The target is an HTH domain-containing protein from Gemmiger.

Target sequence: MFLTAINNGEKISLYERRRRLITVLYERQNDTIGNLAFEFSVSSHTIRNDIRVLELEYPIYTKMGAGGGVFILDSSRLQQRWLTVRQRELLMDVCGILDDEQTLMMKSIIGGLSP

Starting nanobody, numbered sequentially along the chain: EVQLVESGGGVVQPGGSLRLSCAASGFALRLNNLYWYRQAAGIERELIAAIMVLGSTGYVDSVKGRFTISRDNSENTMYLQMNSLRAEDTGLYYCARDDVSNGRYYEDPNDLDSWGQGTLVTVSS

Backbone model:
Amino acid sequence: MFLTAINNGEKISLYERRRRLITVLYERQNDTIGNLAFEFSVSSHTIRNDIRVLELEYPIYTKMGAGGGVFILDSSRLQQRWLTVRQRELLMDVCGILDDEQTLMMKSIIGGLSP
Amino acid sequence: EVQLVESGGGVVQPGGSLRLSCAASGFALRLNNLYWYRQAAGIERELIAAIMVLGSTGYVDSVKGRFTISRDNSENTMYLQMNSLRAEDTGLYYCARDDVSNGRYYEDPNDLDSWGQGTLVTVSS
Repeated sequence: MFLTAINNGEKISLYERRRRLITVLYERQNDTIGNLAFEFSVSSHTIRNDIRVLELEYPIYTKMGAGGGVFILDSSRLQQRWLTVRQRELLMDVCGILDDEQTLMMKSIIGGLSP
Repeated sequence: EVQLVESGGGVVQPGGSLRLSCAASGFALRLNNLYWYRQAAGIERELIAAIMVLGSTGYVDSVKGRFTISRDNSENTMYLQMNSLRAEDTGLYYCARDDVSNGRYYEDPNDLDSWGQGTLVTVSS
């Protein structure tokens, strides 16, 4: 929920963490929940929840046992849809009617969807 | 009753094409991550293609460019279009689903929420 995600200079938004997580998975093609939890300084439960959300969009699968972990079923480069210039301008205009916290969250989202 | 029923398998020559179907009943395909697996004799089932709730797809390298996974939510059916078939594509093909609305973390492809009975593809040469 956007209302609970406050950036205090060291924490990243839920959205930004998930964006970084999918990027790491595509670069490595697989990793373990434990490694990802350690690297992102969050619990294994948090990583599992992130993966459950990401698998709505990305072809992620998991495997138990020796050699197990979290895998991407796609050896190609991460395909990212970016905002068009017009879409970005519209969203920035909407920030004019948002409060300060909402504006920070919106700008974070826009930044994540821009090259 | 929740069911997945594969069809469309058969005998085909190398270089040929087949389209497999996976008809679902008792649940909506649109709320599920969907998968095709295949199993050659004496080998574990292998995941070969996936289509996710939001529509993205993934393929193992051995089928990428030759196979296309798709779904028709209005007919509650998933498809696998298989082109340029090779002898190594011979096997039983299974569809499977993962109901993402239930919040469970997926741990084992054989523990997915539902599986079909399989349809046999034989590529003879």

The structures and binding effects described here, however plausible, were computed rather than measured.

## Trial 1: A50T and M52K

Due to A50T and M52K in CDR2, the predicted interaction was severely undermined relative to the starting baseline. Binder A50 had only grazed target L73, whereas M52 had rested against target E55, E57, Y58 and P59. The variant could not be placed reliably. Despite the nearby glutamates, this patch may need methionine's nonpolar packing, though the threonine could also have been responsible.

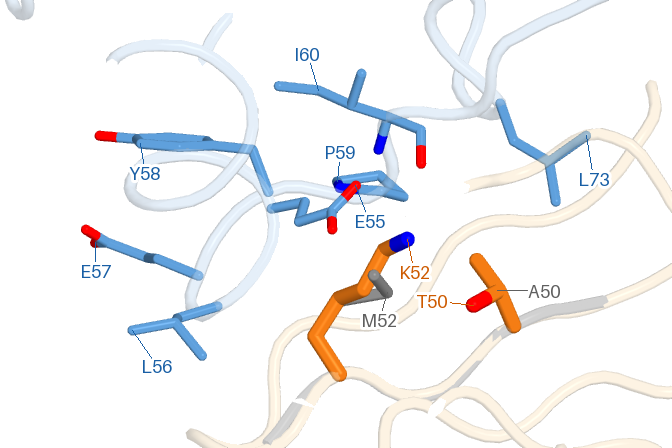
M52K and A50T overlaid on the earlier pose near target E55, E57, Y58, P59 and L73, with old side chains gray, new ones orange and target residues blue. Dashes in these pictures mark polar contacts in a single prediction; the text follows the consensus of the predictions, so the two can differ.

## Trial 2: A50L and L54V

Benchmarked against the baseline, the A50L and L54V variant ranked far lower for predicted binding. In CDR2, L54 had packed against target L56 and E57 and shared a backbone hydrogen bond with L56. No dependable pose emerged. Leucine may have crowded position 50, or the shorter valine may have loosened the packing.

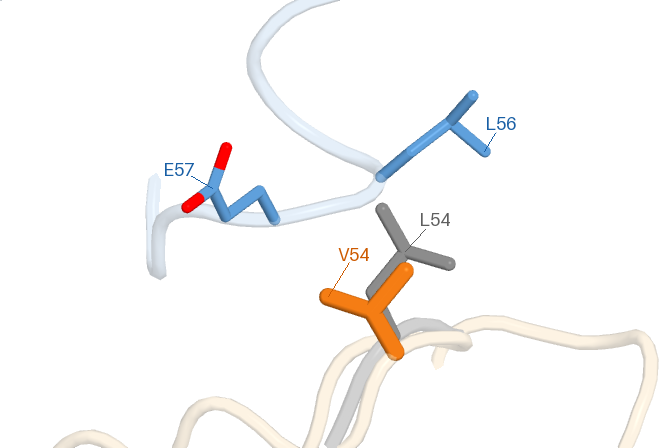
L54V overlaid on the earlier pose beside target L56 and E57.

## Trial 3: Y106N

It would seem that Y106N left predicted affinity about where it was. This CDR3 tyrosine had merely brushed target R52, and the asparagine hydrogen-bonded to target T62 through its backbone. The ring appeared dispensable in this design, but the substitution was not kept.

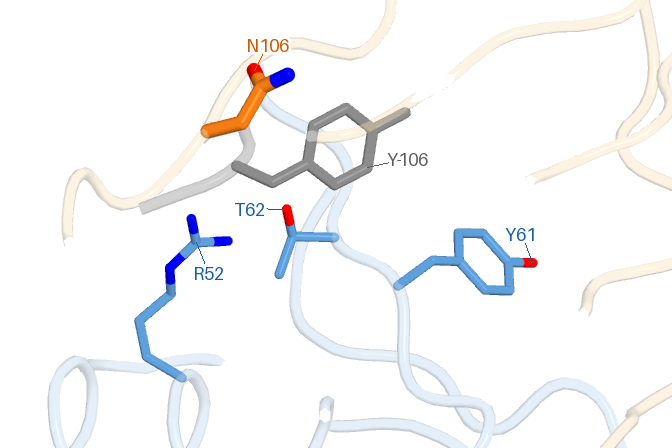
Y106N with target R52, Y61 and T62.

## Trial 4: S56Y

Per the model, S56Y probably impaired recognition of the target. The CDR2 serine had hydrogen-bonded to the backbone of target E57. Tyrosine carries its hydroxyl much farther out and may not suit such a close contact, although the variant's placement was too uncertain to tell.

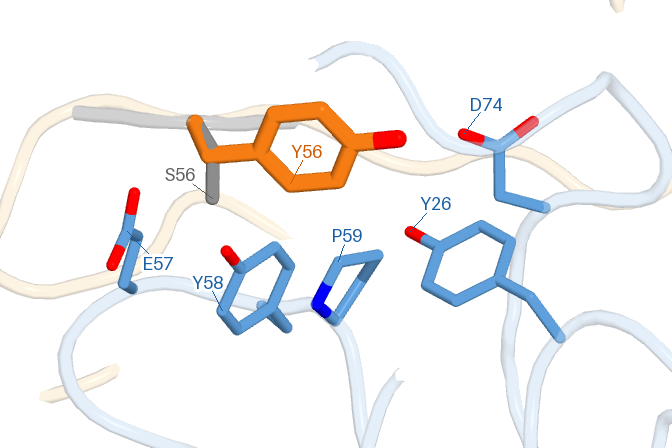
S56Y superimposed on the earlier pose near target E57, Y58 and P59.

## Trial 5: G103E and Y106I

The G103E and Y106I variant showed reduced predicted binding. Both CDR3 positions had made only glancing contact with target R52, and no trustworthy pose was available to explain the loss. Removing a flexible glycine or adding a β-branched isoleucine could have reshaped the loop.

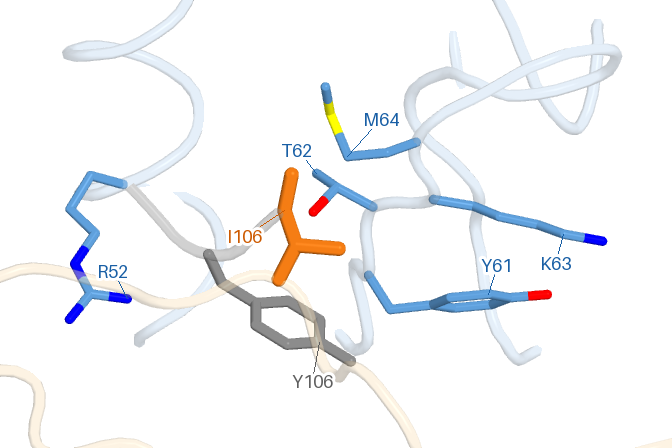
Y106I overlaid on the earlier pose near target R52, Y61 and T62.

## Trial 6: Y105F and Y106V

Y105F and Y106V in the binder, when compared with the baseline, produced looser predicted binding. In CDR3, Y105 had leaned on target T62, while Y106 had scarcely reached target R52. The variant's pose was uncertain, and the effect of the missing hydroxyl at 105 could not be separated from that of the valine.

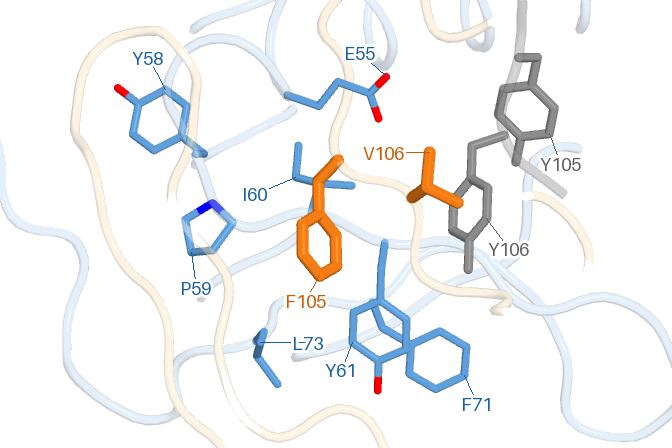
Y105F and Y106V superimposed on the earlier pose, with target E55, P59, Y61 and L73.

## Trial 7: N33E and L54F

Due to N33E and L54F, the modelled interaction was greatly weakened. N33 in CDR1 had hydrogen-bonded to the backbone of target E55, and binder L54 had fitted against target L56 and E57. No reliable complex was obtained. Glutamate cannot donate a hydrogen bond as asparagine does and might be repelled by E55, while phenylalanine might be too bulky.

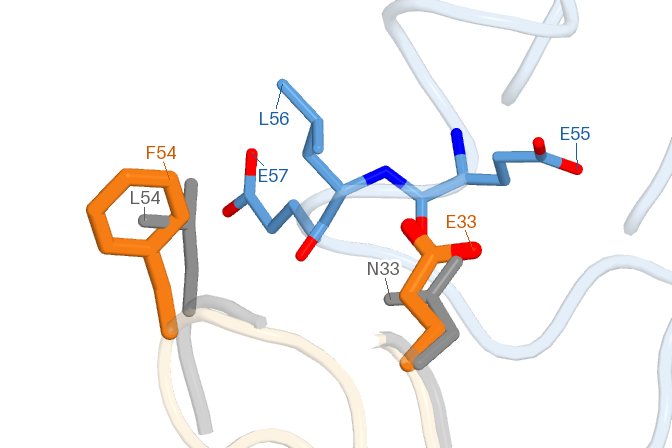
N33E and L54F overlaid on the earlier pose beside target E55, L56 and E57.

## Trial 8: Y105F and P109Q

Benchmarked against the baseline, the Y105F and P109Q variant ranked far higher for predicted binding and became the new baseline. Where binder Y105 had packed against target T62, F105 also reached target R48 and I51. Binder P109 had hardly met T62, but Q109 formed a backbone-to-backbone hydrogen bond with it and lay against target Y61. Nearby, binder E107 gained a salt bridge to R48 and a backbone hydrogen bond to T62.

Phenylalanine plausibly suited the nonpolar surface around I51, and replacing proline freed a backbone NH for hydrogen bonding. Neither substitution was tested alone, so the gain belonged to the pair.

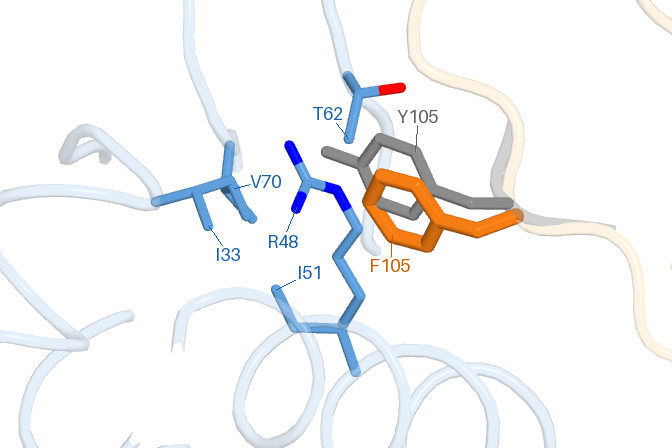
Y105F among target I33, R48, I51, T62 and V70.

## Trial 9: Y106V

It would seem that Y106V left computed affinity far lower. In the new baseline, the backbone of binder Y106 hydrogen-bonded to target T62, but the variant had no convincing pose. Asparagine had been tolerated here earlier, whereas every variant with valine or isoleucine lost ground. This suggested that branching close to the backbone mattered more than losing the ring.

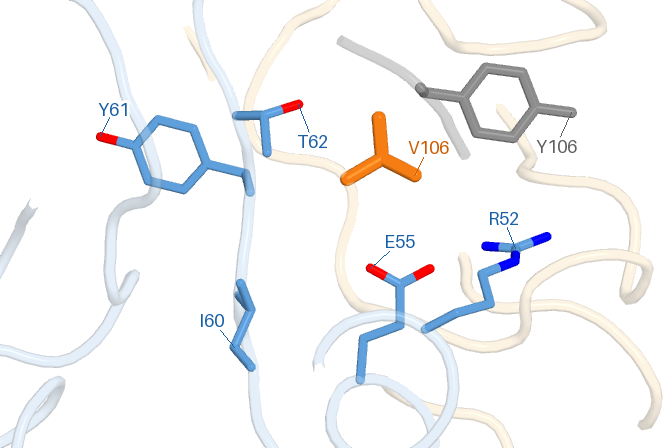
Y106V overlaid on the earlier pose near target R52, E55, Y61 and T62.

## Trial 10: S56Y and V100L

Per the model, S56Y with V100L probably impaired recognition severely. Binder Y56 packed against target E57, R81 and Q87 but gave up serine's hydrogen bond to the E57 backbone. In CDR3, L100 touched target L56 as valine had, while D99 lost its backbone bond to target R52. As in trial 4, the small serine seemed preferable, though V100L may have added to the loss.

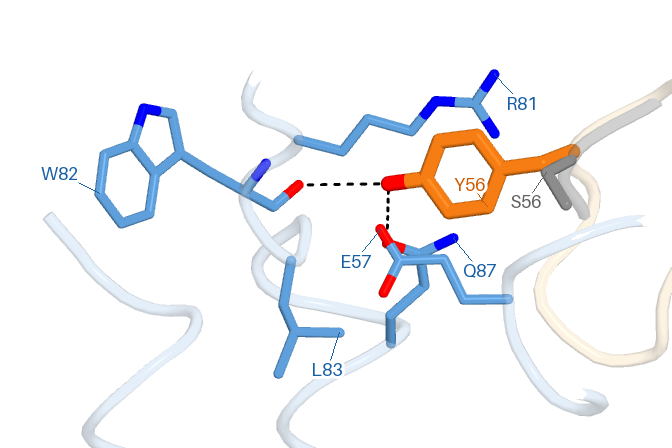
S56Y near target E57, R81 and Q87, with the old binder overlaid on the new pose.

## Trial 11: Y59R

The Y59R variant showed improved predicted binding and was carried forward as the baseline. Both residues at this CDR2 position made the same backbone-to-backbone hydrogen bond with target L73, so the contacts did not explain the gain. A longer-range attraction to target D74 was one possibility.

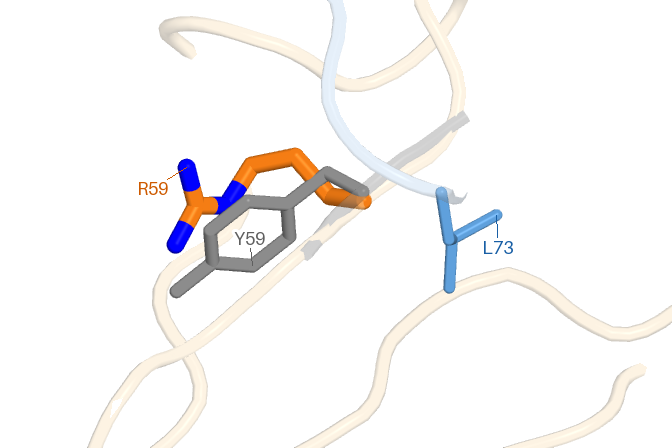
Y59R beside target L73, with the old binder overlaid on the new pose.

## Trial 12: G103N and E107Q

Compared with the baseline, G103N and E107Q in CDR3 produced looser modelled binding. Binder position 103 still only skimmed target R52. Binder E107 had formed a salt bridge with target R48 and contacted T62 and M64, whereas Q107 lay against target Y61 instead. Hydrogen bonds from binder N102 to R52 and Y106 to T62 also disappeared. Removing the charge may have unseated the loop, although replacing glycine could have contributed.

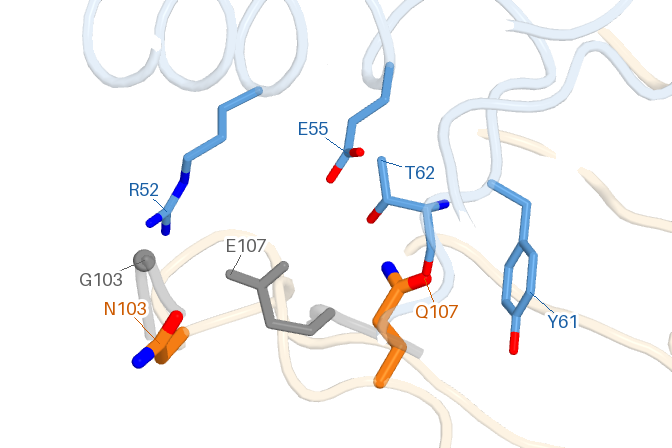
E107Q and G103N near target R52, Y61 and T62, with the old binder superimposed on the new pose.

## Trial 13: M52F and E107N

Due to M52F and E107N, the predicted interaction was sharply undermined. Binder F52 kept target E55 and P59 but exchanged E57 and Y58 for I60. Binder N107 hydrogen-bonded to target E55, I60 and T62, yet the salt bridge to target R48 was gone, as was that between binder D98 and target R52. The new hydrogen bonds apparently could not offset the lost charge pairs, the altered packing, or both.

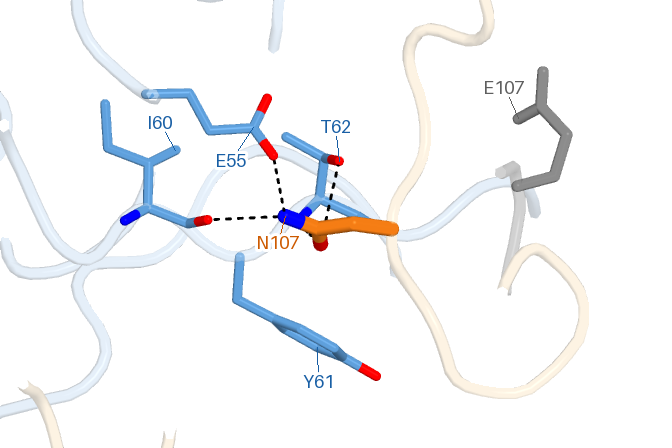
E107N with target E55, I60, Y61 and T62, the old binder overlaid on the new pose.

## Trial 14: L31F and D98W

Benchmarked against the baseline, the L31F and D98W variant ranked lower for predicted binding. In CDR1, F31 lost leucine's contact with target V94. In CDR3, D98 had paired with target R52 while sitting near the like-charged target E55, which W98 only grazed. Any relief of that repulsion seemed outweighed by the lost salt bridge and packing.

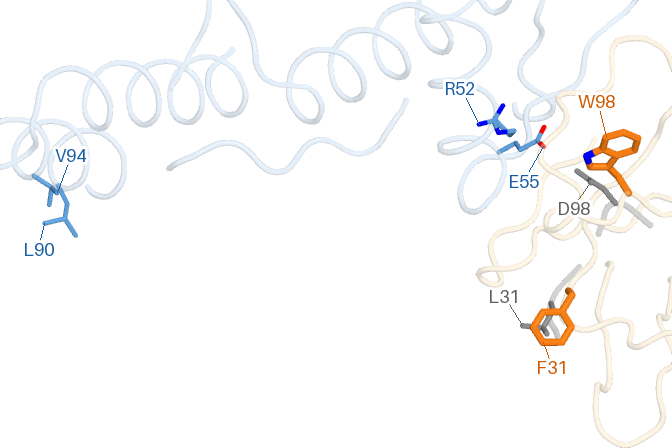
D98W and L31F with target R52, E55, L90 and V94.

## Trial 15: R59Y and D108S

It would seem that R59Y and D108S left predicted affinity much lower. Binder Y59 retained the backbone bond to target L73 but reversed the favorable substitution of trial 11. In CDR3, S108 still touched target M64, without aspartate's hydrogen bond to its backbone or packing against target K63. An acid may suit that lysine's surroundings, and both substitutions plausibly contributed.

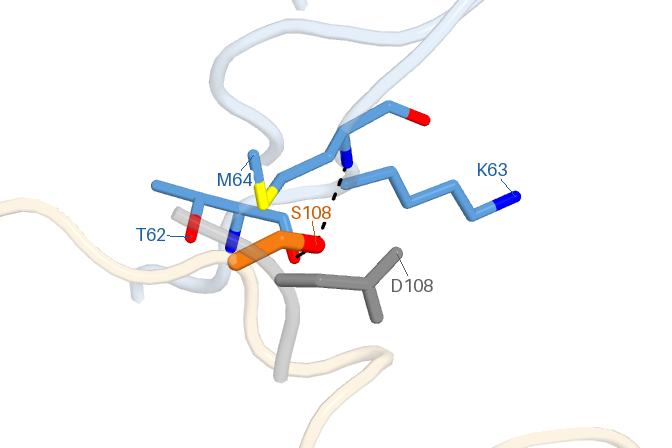
D108S beside target T62, K63 and M64.

## Trial 16: V53F

Per the model, V53F probably impaired recognition of the target. Valine and phenylalanine at this CDR2 position both rested on target L56, so the contacts left the decline unexplained. The larger ring found no new partner.

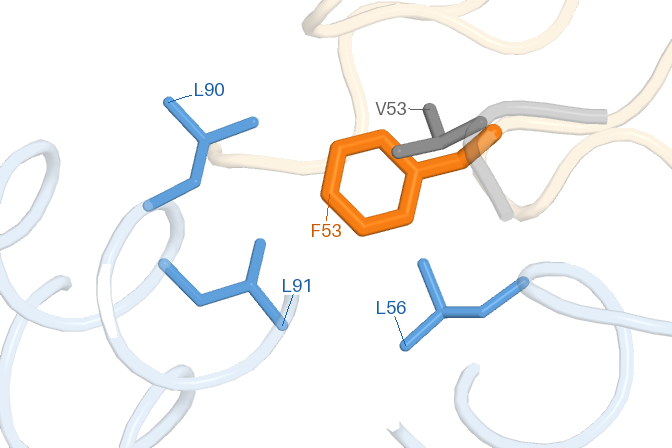
V53F with target L56, L90 and L91.

## Trial 17: G103S

The G103S variant showed reduced computed binding. Like glycine, serine hardly touched target R52, but farther along CDR3, F105 lost target I33, D108 lost its hydrogen bond to target M64, and Q109 lost target Y61. Every variant replacing G103 fared worse, suggesting that glycine allowed a loop shape that positioned these residues.

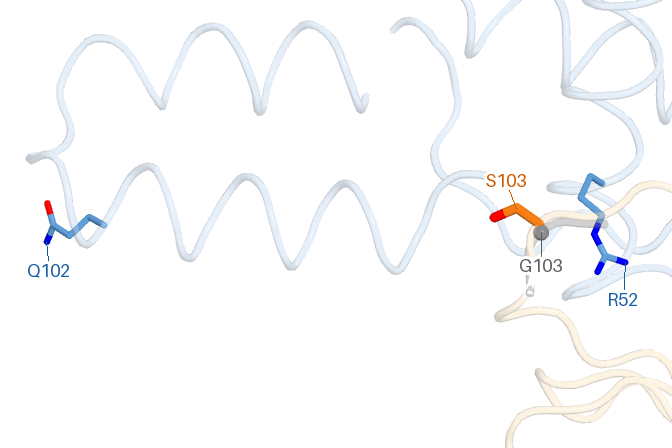
G103S with target R52 and Q102.

## The final design

The best design carried Y59R, Y105F and P109Q. It ranked far above the start for predicted binding, and its interface was modelled with moderate confidence.

Final sequence: EVQLVESGGGVVQPGGSLRLSCAASGFALRLNNLYWYRQAAGIERELIAAIMVLGSTGRVDSVKGRFTISRDNSENTMYLQMNSLRAEDTGLYYCARDDVSNGRFYEDQNDLDSWGQGTLVTVSS

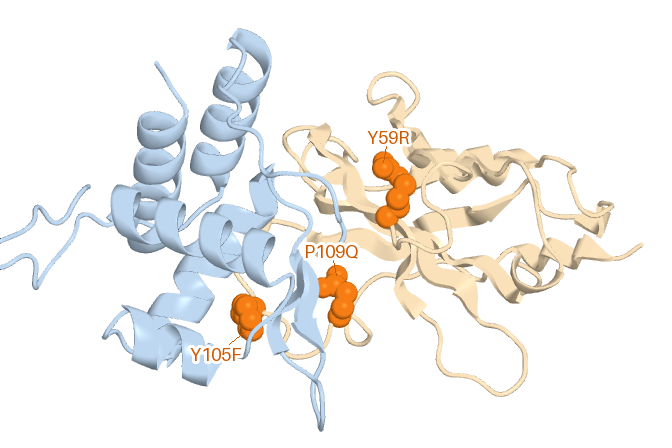
The final complex, with the target pale blue, the binder pale orange and side chains differing from the start as orange spheres.

## What this target wants

The predictions favor a binder that combines fitted nonpolar packing with hydrogen bonds to the target's backbone. Along target residues 55 to 59, that means aliphatic side chains at binder M52, V53 and L54, flanked by the small hydrogen-bond donors N33 and S56. Arginine is preferred to tyrosine at binder position 59.

In CDR3, they favor F105 against target I33, R48, I51 and T62, together with Q109, whose backbone pairs with T62. Acidic side chains at binder positions 98, 107 and 108 complement target R52, R48 and K63, respectively, and glycine suits binder position 103.

The clearest binder substitutions to avoid, each predicted to weaken binding on its own, are V53F, S56Y, G103S and Y106V. Paired substitutions also argue, less directly, against removing the CDR3 acids or disturbing binder N33, M52 and L54.